# Mutations at an antibody interface with a Francisella ABM domain-containing protein

The target was an ABM domain-containing protein from Francisella.

Target sequence: MSEKIIVFVRLDSKNGRNSELYELAKKLIEPINSELGCIHYELGCNKDGTVFEVITFTDENSHKVHMDSKHVQNFLAEIKDLDVEIEIEKFKACT

Starting antibody Fv, with VH and VL each numbered sequentially: VH: QVQLQESGPGLVQPSQSLSITCTVSGFSLSFKGVHWVRQSPGKGLEWLGVIWVFGQTRYNAAFISRLSISKDNSKSQVFFKMNSLQTNDTAIYFCVRLDRLRTYSSYWGQGTLVTVSA VL: DVLMTQTPLSLPVSLGDQASISCRSSQTLVNEYGVTQLEWYLQKPGQSPKLLIYKVSNLESGVPDRFSGSGSGTDFTLKISRVEAADLGVYYCFQTQKLPYTFGGGTKLEIK

The predicted pose of the binder on its target:
């Protein structure tokens, strides 16, 4: 069995537009959950306004497909003017 | 272990271009942005710019007309280029990773001294 | 741009003294959620800067509790309750609230 991959993403607008960032990220919920290799997707925000995502993929290749997807690329284009700092952590699931 | 290491020319003549390569190990450039900072006697520490995870760049306005940052994720390298150097660009140049997700940490290269002299 | 002004530029001390370093920003660093990304770094001779304090007052792992940070809005302070030889070097405040990120001018903590 391929090892599941758990990915944490932190997104922070450096020009103070995290509310707008969150609304744009909500558009990803349906497309991400429709990805063949996506097991689970959670979107949230911290009290400091920082946006967080947790995504579980079936394998490493599914994470790569997600990063190259049209809906992720469209999202990156939509947030261009928000000066977003993006940070990612990846873990192998313990089975 | 997370490491960043700058490799630069050492000596550059005025009006020439500066190219520095930051080689990273212990992490992927697909997951963390890389910042550039320099340190000079006249101005101390200056943040120069950043390349984010997906290749978006932001530059300090004072340098935007002559600064370019790019990367090659497969080589684990970030490339810093600055044109039209003058003597006041003499500084130690650092590449830096700033963490704010799992830990609050910073990782700095050792820095590379660039001297701009005729 | 957010200008960060540190005072003093040089702080001569005897070992065991209390030290206090001020950092002021040209505009408020408190965002609409009440959080401030203000950090303090120490750079020892021949070394890269090392993070001491993040979010104004939180000590980085391994930093002794004789260090403290305080402040809000535009005024921030780093204090050392009893200076040790290992504390000597140049201190920088650093804001990552807004791009471009900016450092203070530095404060050199040195022996009298």
């Amino acid at each position: 069995m391929s090892e599941k991959i758990i990915v944490f993403v932190r997104l922070d607008s450096k020009n103070g537009r995290n509310s707008e960032l969150y609304e744009l990220a909500k558009k990803l919920i349906e497309p991400i959950n429709s990805e063949l290799g996506c097991i689970h997707y959670e979107l949230g925000c911290n009290k400091d306004g920082t946006v967080f995502e947790v995504i579980t993929f079936t394998d490493e290749n599914s994470h790569k497909v997600h990063m190259d997807s049209k809906h992720v690329q469209n999202f990156l284009a939509e947030i261009k003017d928000l000066d977003v700092e993006i940070e990612i952590e990846k873990f192998k699931a313990c089975t | 272990q997370v490491q960043l290491q700058e490799s630069g020319p050492g000596l550059v003549q005025p009006s020439q271009s500066l190219s520095i390569t930051c080689t990273v190990s212990g992490f992927s450039l697909s997951f963390k942005g890389v910042h550039w900072v320099r340190q000079s006697p006249g101005k101390g520490l200056e943040w120069l710019g950043v390349i984010w995870v997906f290749g978006q760049t932001r530059y300090n306005a004072a340098f935007i007309s002559r600064l370019s940052i790019s990367k090659d994720n497969s080589k684990s390298q970030v490339f810093f280029k600055m044109n039209s150097l003058q003597t006041n660009d003499t500084a130690i140049y650092f590449c830096v990773r700033l963490d704010r997700l799992r830990t609050y940490s910073s990782y700095w290269g050792q820095g590379t001294l660039v001297t701009v002299s005729a | 741009d957010v200008l960060m002004t540190q005072t003093p530029l040089s702080l001569p001390v005897s070992l065991g003294d209390q030290a206090s370093i001020s950092c002021r920003s040209s505009q408020t660093l408190v965002n609409e959620y009440g959080v401030t990304q203000l950090e303090w770094y120490l750079q020892k001779p021949g070394q890269s800067p090392k993070l001491l304090i993040y979010k104004v007052s939180n000590l980085e792992s391994g930093v002794p509790d004789r260090f403290s940070g305080s402040g809000s809005g535009t005024d921030f302070t780093l204090k050392i309750s009893r200076v040790e030889a290992a504390d000597l070097g140049v201190y920088y405040c650093f804001q990552t609230q807004k791009l471009p990120y900016t450092f203070g001018g530095g404060t050199k903590l040195e022996i009298k």

All structures and binding effects were computed rather than measured, and may be mistaken.

## The VH loops along the target strand

The first variant, VH p.Lys32Phe + p.Thr57Val, was predicted to bind far more weakly than the starting design, which served as the template. VH Lys32 had formed salt bridges with target Glu87 and Glu89, whereas VH Thr57 had made no steady contact. The variant could not be placed reliably, and losing the positive charge was the likelier cause.

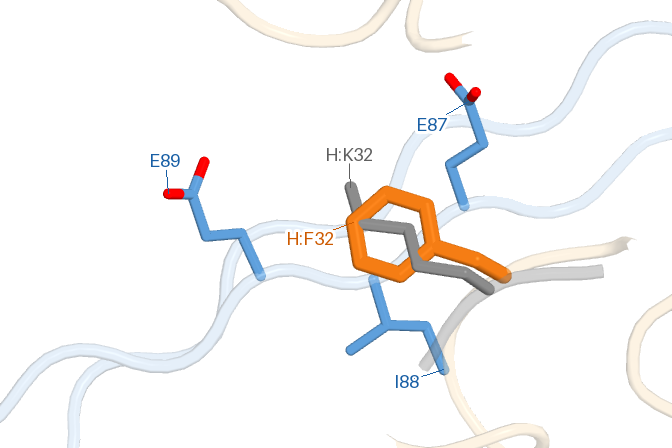
VH p.Lys32Phe beside target Glu87, Ile88 and Glu89, with the old side chain gray, the new one orange and target residues blue. These views use one predicted model apiece and draw its polar contacts as dashes; only those that persist from model to model count as bonds in the text.

For VH p.Ser30Thr + p.Phe54Met, the predicted verdict was a loss. VH Phe54 had rested against target Met67, Leu76 and Ile86; methionine reached only the two helical residues, suggesting that the ring filled this hydrophobic patch better. VH position 30 remained peripheral.

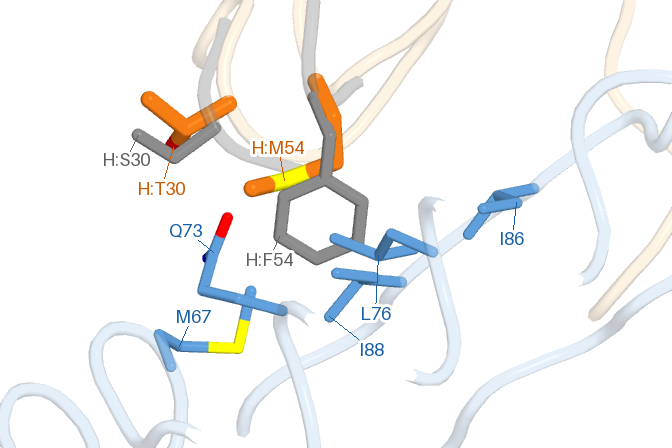
VH p.Ser30Thr + p.Phe54Met near target Met67, Leu76, Ile86 and Ile88.

VH p.Phe31Asn + p.Asp99Ser left the predicted affinity about unchanged. VH Asn31 kept the backbone hydrogen bond and packing with target Ile88 but gave up His63 and Lys90, and VL Tyr33 lost contact with target Lys47. Serine removed a negative charge near target Glu87 and Glu89, with no net benefit for the pair.

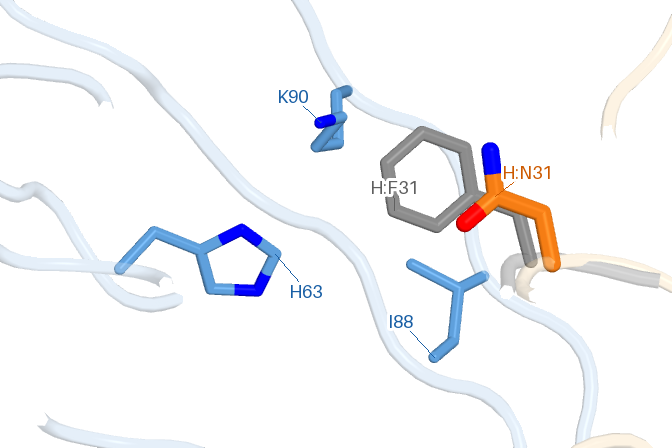
VH p.Phe31Asn near target His63, Ile88 and Lys90.

In terms of predicted binding, VH p.Asp99Arg + p.Leu101Asp was a large step backward. VH Leu101 had nestled among target Phe8, Arg10, Phe52 and Glu87 to Glu89, and the variant had no dependable binding mode. Burying a carboxylate there probably outweighed anything arginine offered the nearby glutamates.

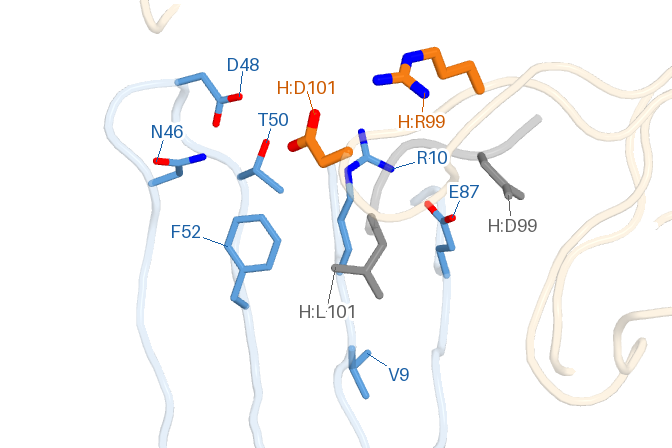
VH p.Asp99Arg + p.Leu101Asp, laid onto the template's pose, near target Arg10, Phe52 and Glu87.

The variant VH p.Arg97Tyr + p.Asp99Tyr was expected to bind more weakly than the template. VH Tyr99 replaced an unfavorable charge with packing against target Glu87, and VH Arg100 gained a hydrogen bond to target Arg10. VH position 97 only grazed the target either way, so the contacts did not explain the loss.

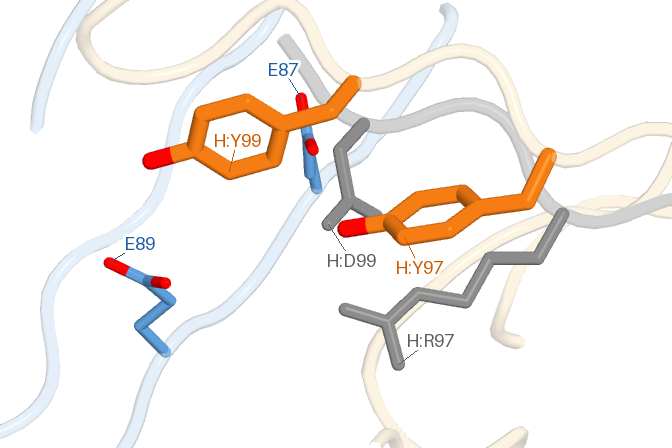
VH p.Arg97Tyr + p.Asp99Tyr beside target Glu87 and Glu89.

## CDR-L1 and the edges of the site

The computed verdict on VH p.Phe31Asn + VL p.Val35Ala was a gain, and this variant became the template. VH Asn31 again held target Ile88, VL Ala35 still touched target Asp48, and VL Tyr33 again left target Lys47. Since Asn31 had also appeared in the neutral pair, alanine may have helped or the earlier serine may have masked a benefit.

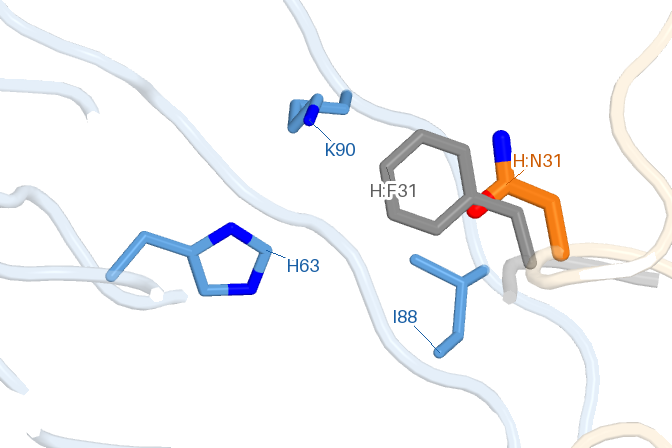
VH p.Phe31Asn with target His63, Ile88 and Lys90.

VL p.Asn31His + p.Tyr101His sharply lowered the predicted affinity. VL His31 touched target Asp48 without asparagine's hydrogen bond to its backbone. VL His101 lost both the packing on target Lys14 and the hydrogen bond to Glu85. VL Glu32 and Tyr33 also released target Ser19, suggesting that a wider polar network had been disturbed.

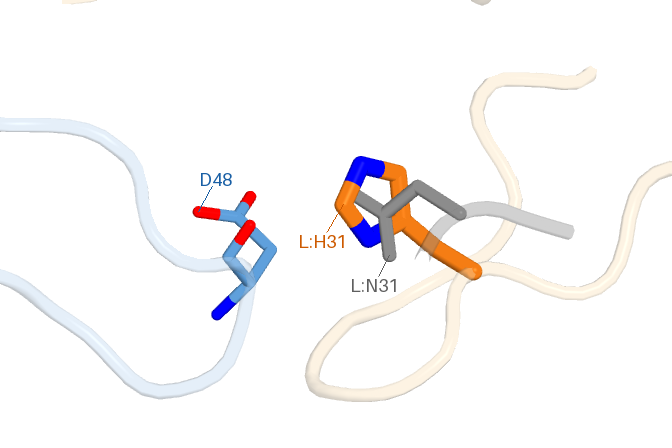
VL p.Asn31His beside target Asp48.

For modelled binding, VL p.Tyr33Ile + p.Tyr101Asn was a step backward. VL Tyr33 had covered target Asp48 and Gly49 and hydrogen-bonded to Ser19, whereas isoleucine met only Lys47. VL Asn101 made no steady contact. Both replacements seemed to lack the reach of an aromatic ring.

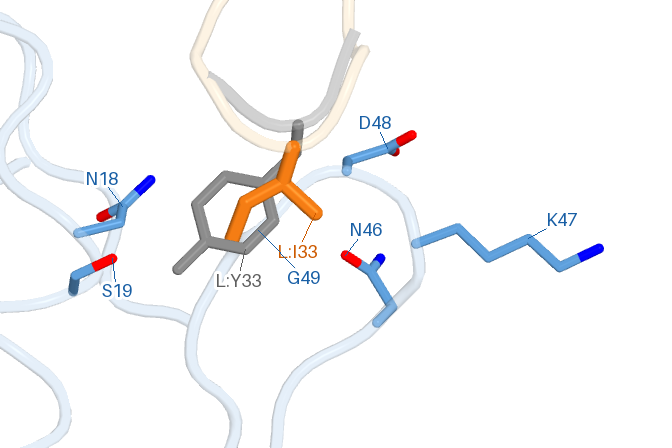
VL p.Tyr33Ile near target Ser19, Lys47, Asp48 and Gly49.

The variant VH p.Val53Pro + VL p.Tyr33Phe was predicted to bind more strongly and replaced the template. VL Phe33 still covered target Asp48 and Gly49, so the hydroxyl's bond to Ser19 appeared dispensable. VH Pro53 retained contact with target Ile86, while VH Phe54 additionally reached target Ile88. Proline may have steadied CDR-H2, although neither mutation was tested alone.

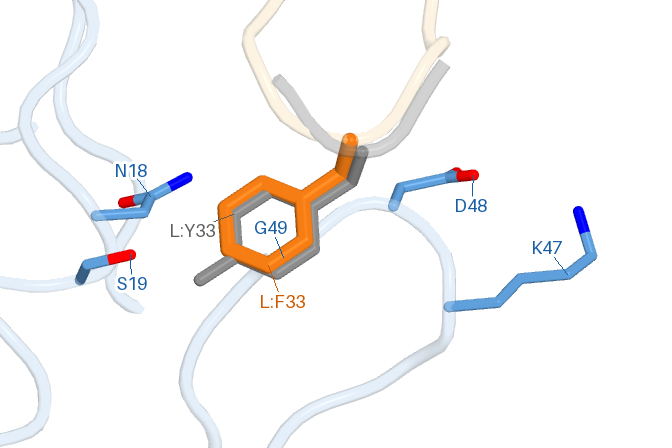
VL p.Tyr33Phe near target Ser19, Asp48 and Gly49.

## The hydrophobic patch and its charged surroundings

For VH p.Pro53Lys + p.Gln56Glu, the predicted verdict was a heavy loss, with no credible pose. VH Pro53 had sat against target Ile86, and VH Gln56 had brushed target Leu76. Both mutations brought charge to this nonpolar surface, where shedding water would probably be costly.

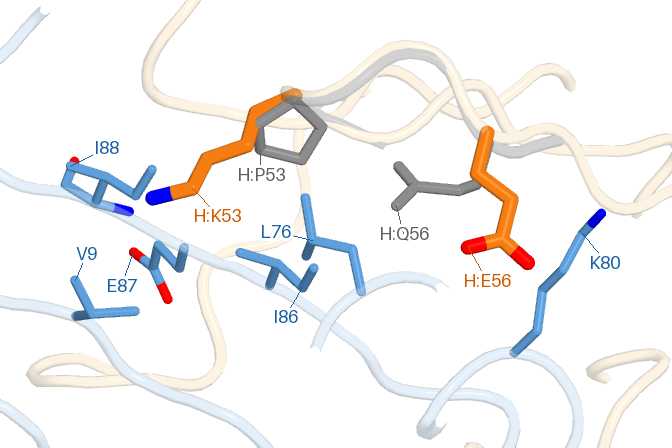
VH p.Pro53Lys + p.Gln56Glu, laid onto the template's pose, near target Leu76, Lys80 and Ile86.

VH p.Lys32Arg + VL p.Tyr101Lys greatly reduced the expected affinity. VH Arg32 preserved the salt bridges to target Glu87 and Glu89 and added a hydrogen bond to the Ile88 backbone. VL Lys101 paired with target Glu85 but no longer packed on Lys14. Losing tyrosine's ring, as in two earlier variants, was a plausible cause, though arginine could not be cleared.

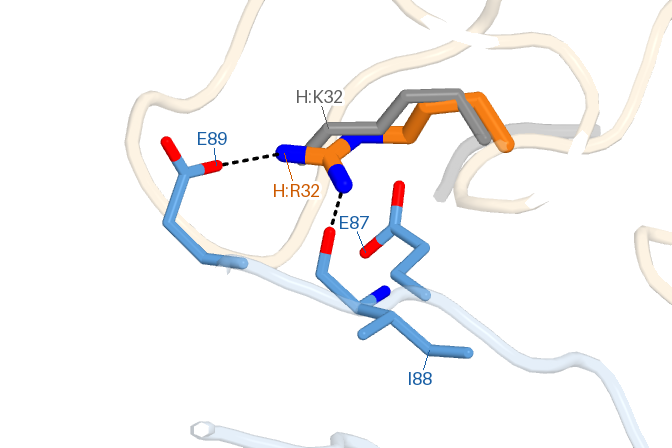
VH p.Lys32Arg beside target Glu87, Ile88 and Glu89.

In predicted binding, VH p.Phe54Leu + VL p.Glu32Lys fell behind the template. Like methionine, VH Leu54 retained only target Met67 and Leu76, here losing Ile86 and Ile88. VL Lys32 gave up glutamate's hydrogen bond to target Ser19 and merely skimmed Gly16. Either change could have contributed.

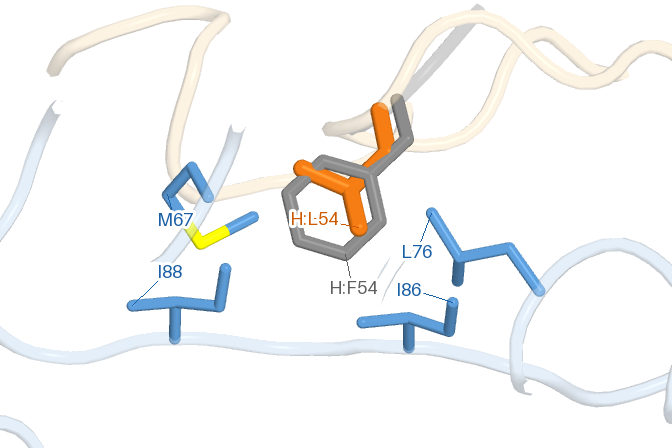
VH p.Phe54Leu near target Met67, Leu76, Ile86 and Ile88.

## CDR-L3 and the loops flanking the strand

The variant VL p.Thr96Ile + p.Leu99Phe was computed to bind more weakly than the template. VL Ile96 kept its hydrogen bond with target Lys14, and VH Arg100 gained one with target Arg10. VL Phe99 still packed on target Lys14 and Asp83 but lost leucine's backbone-to-backbone bond with Lys14, perhaps because the larger side chain shifted the loop.

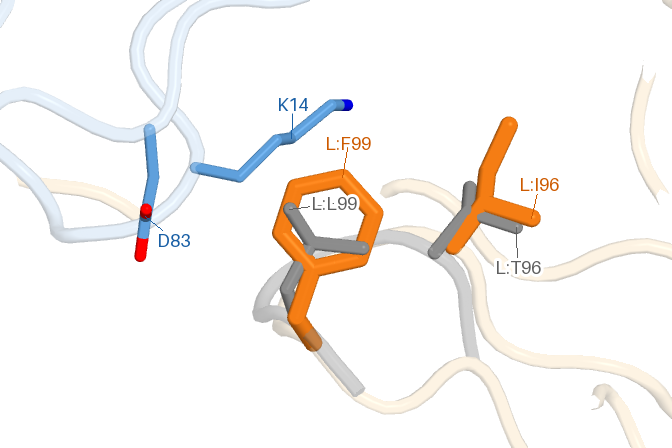
VL p.Thr96Ile + p.Leu99Phe beside target Lys14 and Asp83.

The predicted verdict on VH p.Pro53Gly + VL p.Leu99Ile was a severe loss. VH Gly53 had no side chain to meet target Ile86 and may have loosened its loop. VL Ile99 still touched target Lys14 but lost the backbone bond to it and the contact with Asp83, suggesting that leucine's particular shape mattered.

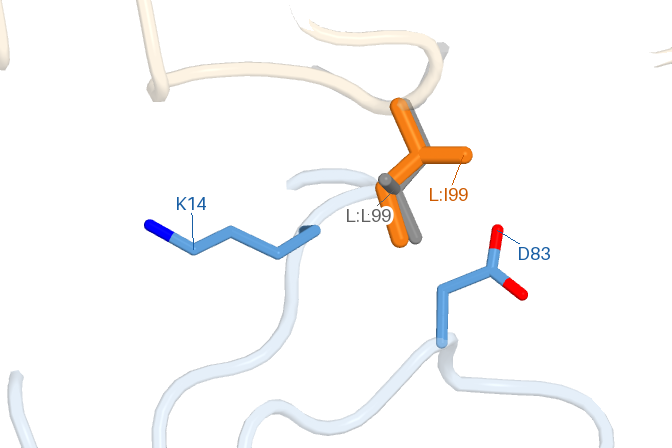
VL p.Leu99Ile beside target Lys14 and Asp83.

VH p.Pro53Tyr + VL p.Glu32Arg lowered the modelled affinity substantially. VL Arg32 kept the hydrogen bond to target Ser19, and VH Tyr53 spread across target Ile86, Glu87 and Ile88. Although VH Lys32 and Gln56 gained contacts, VH Asn31 lost its backbone bond to target Ile88 and VH Phe54 left target Met67. The bulky ring may have displaced its neighbors.

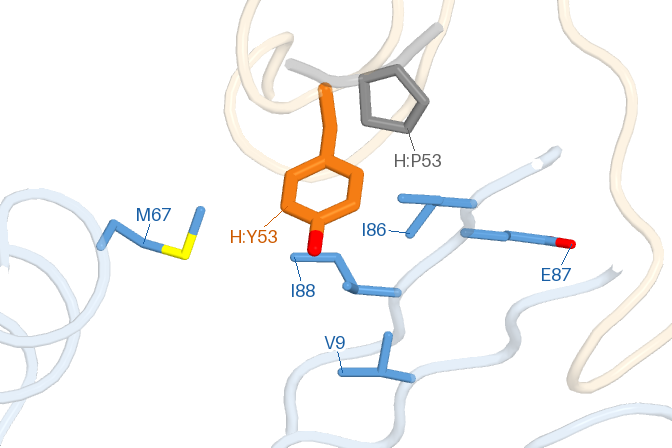
VH p.Pro53Tyr near target Met67, Ile86, Glu87 and Ile88.

In terms of expected binding, VH p.Asn31His + p.Lys32Tyr was a setback. VH His31 preserved the contacts with target Ile88. VH Tyr32 packed on target Glu87 and hydrogen-bonded to Glu89, but a neutral hydroxyl was probably a poor substitute for the salt bridges.

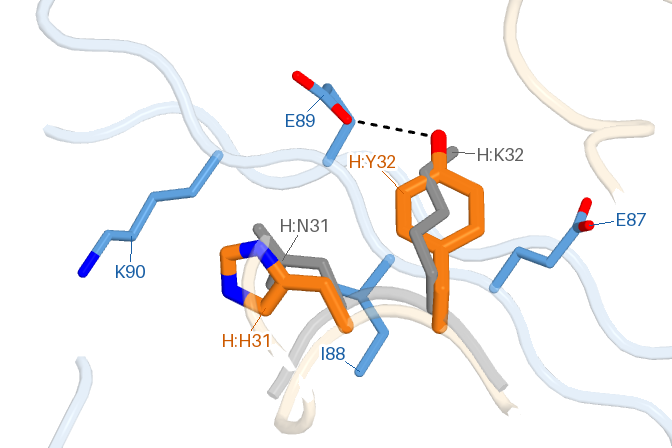
VH p.Asn31His + p.Lys32Tyr beside target Glu87, Ile88, Glu89 and Lys90.

The variant VH p.Gln56Ile + VL p.Gln37Tyr was predicted to bind more strongly and became the template. VH Ile56 brushed target Ile86 instead of Leu76, while VL Tyr37 extended a light contact with target Lys14 to Asp12, Asp48 and Thr50. VH Trp52 gained packing on target Asp83 and Val84, although VH Phe54 no longer packed on target Ile88, nor VL Leu99 on target Lys14. The benefit may have come from a resettling of the interface.

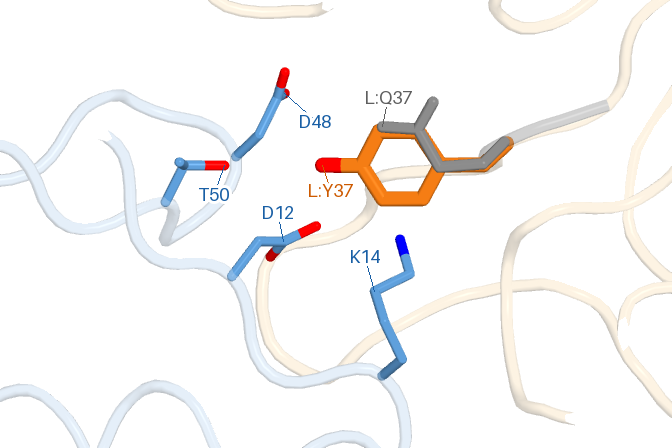
VL p.Gln37Tyr near target Asp12, Lys14, Asp48 and Thr50.

## What the target favored

This last template was the best design, with a confidently modelled interface and far stronger predicted binding than the start. It carried VH p.Phe31Asn + p.Val53Pro + p.Gln56Ile and VL p.Tyr33Phe + p.Val35Ala + p.Gln37Tyr.

Final sequence: VH: QVQLQESGPGLVQPSQSLSITCTVSGFSLSNKGVHWVRQSPGKGLEWLGVIWPFGITRYNAAFISRLSISKDNSKSQVFFKMNSLQTNDTAIYFCVRLDRLRTYSSYWGQGTLVTVSA VL: DVLMTQTPLSLPVSLGDQASISCRSSQTLVNEFGATYLEWYLQKPGQSPKLLIYKVSNLESGVPDRFSGSGSGTDFTLKISRVEAADLGVYYCFQTQKLPYTFGGGTKLEIK

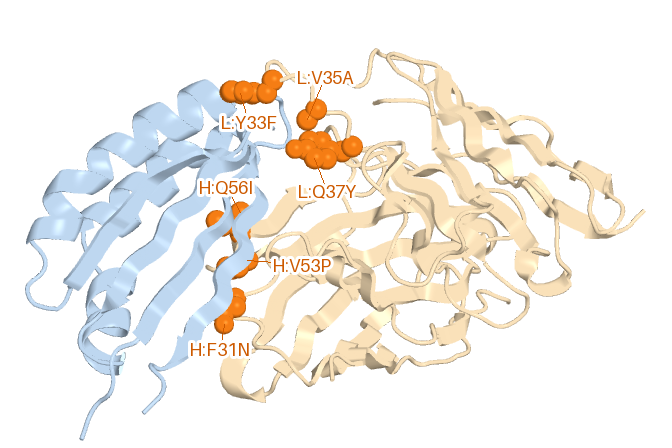
The final complex, with the target pale blue, the binder pale orange and side chains differing from the start shown as orange spheres.

Because mutations came in pairs, preferences at single positions remained inferences. Along the target's Glu85 to Glu89 strand, the predictions favored lysine at VH 32 for the glutamates, a preserved backbone bond from VH 31 to target Ile88, and leucine at VH 101 against target Phe8 and Phe52. The patch around target Ile86 suited a compact nonpolar residue at VH 53 and phenylalanine at VH 54. VH Trp52, Arg58, Arg100 and Arg102 also carried the interface but were never varied.

In VL, the predictions favored Asn31 and an aromatic residue at position 33 against the target's Asp48 turn, Glu32 beside target Ser19, and Leu99 and Tyr101 around target Lys14. The gains came from variants that largely preserved these anchors while adjusting their surroundings. The predictions argued against placing charge on nonpolar surfaces, crowding or emptying VH 53, and replacing VH Lys32, VH Phe54 or VL Tyr101, even when the substitute made new contacts.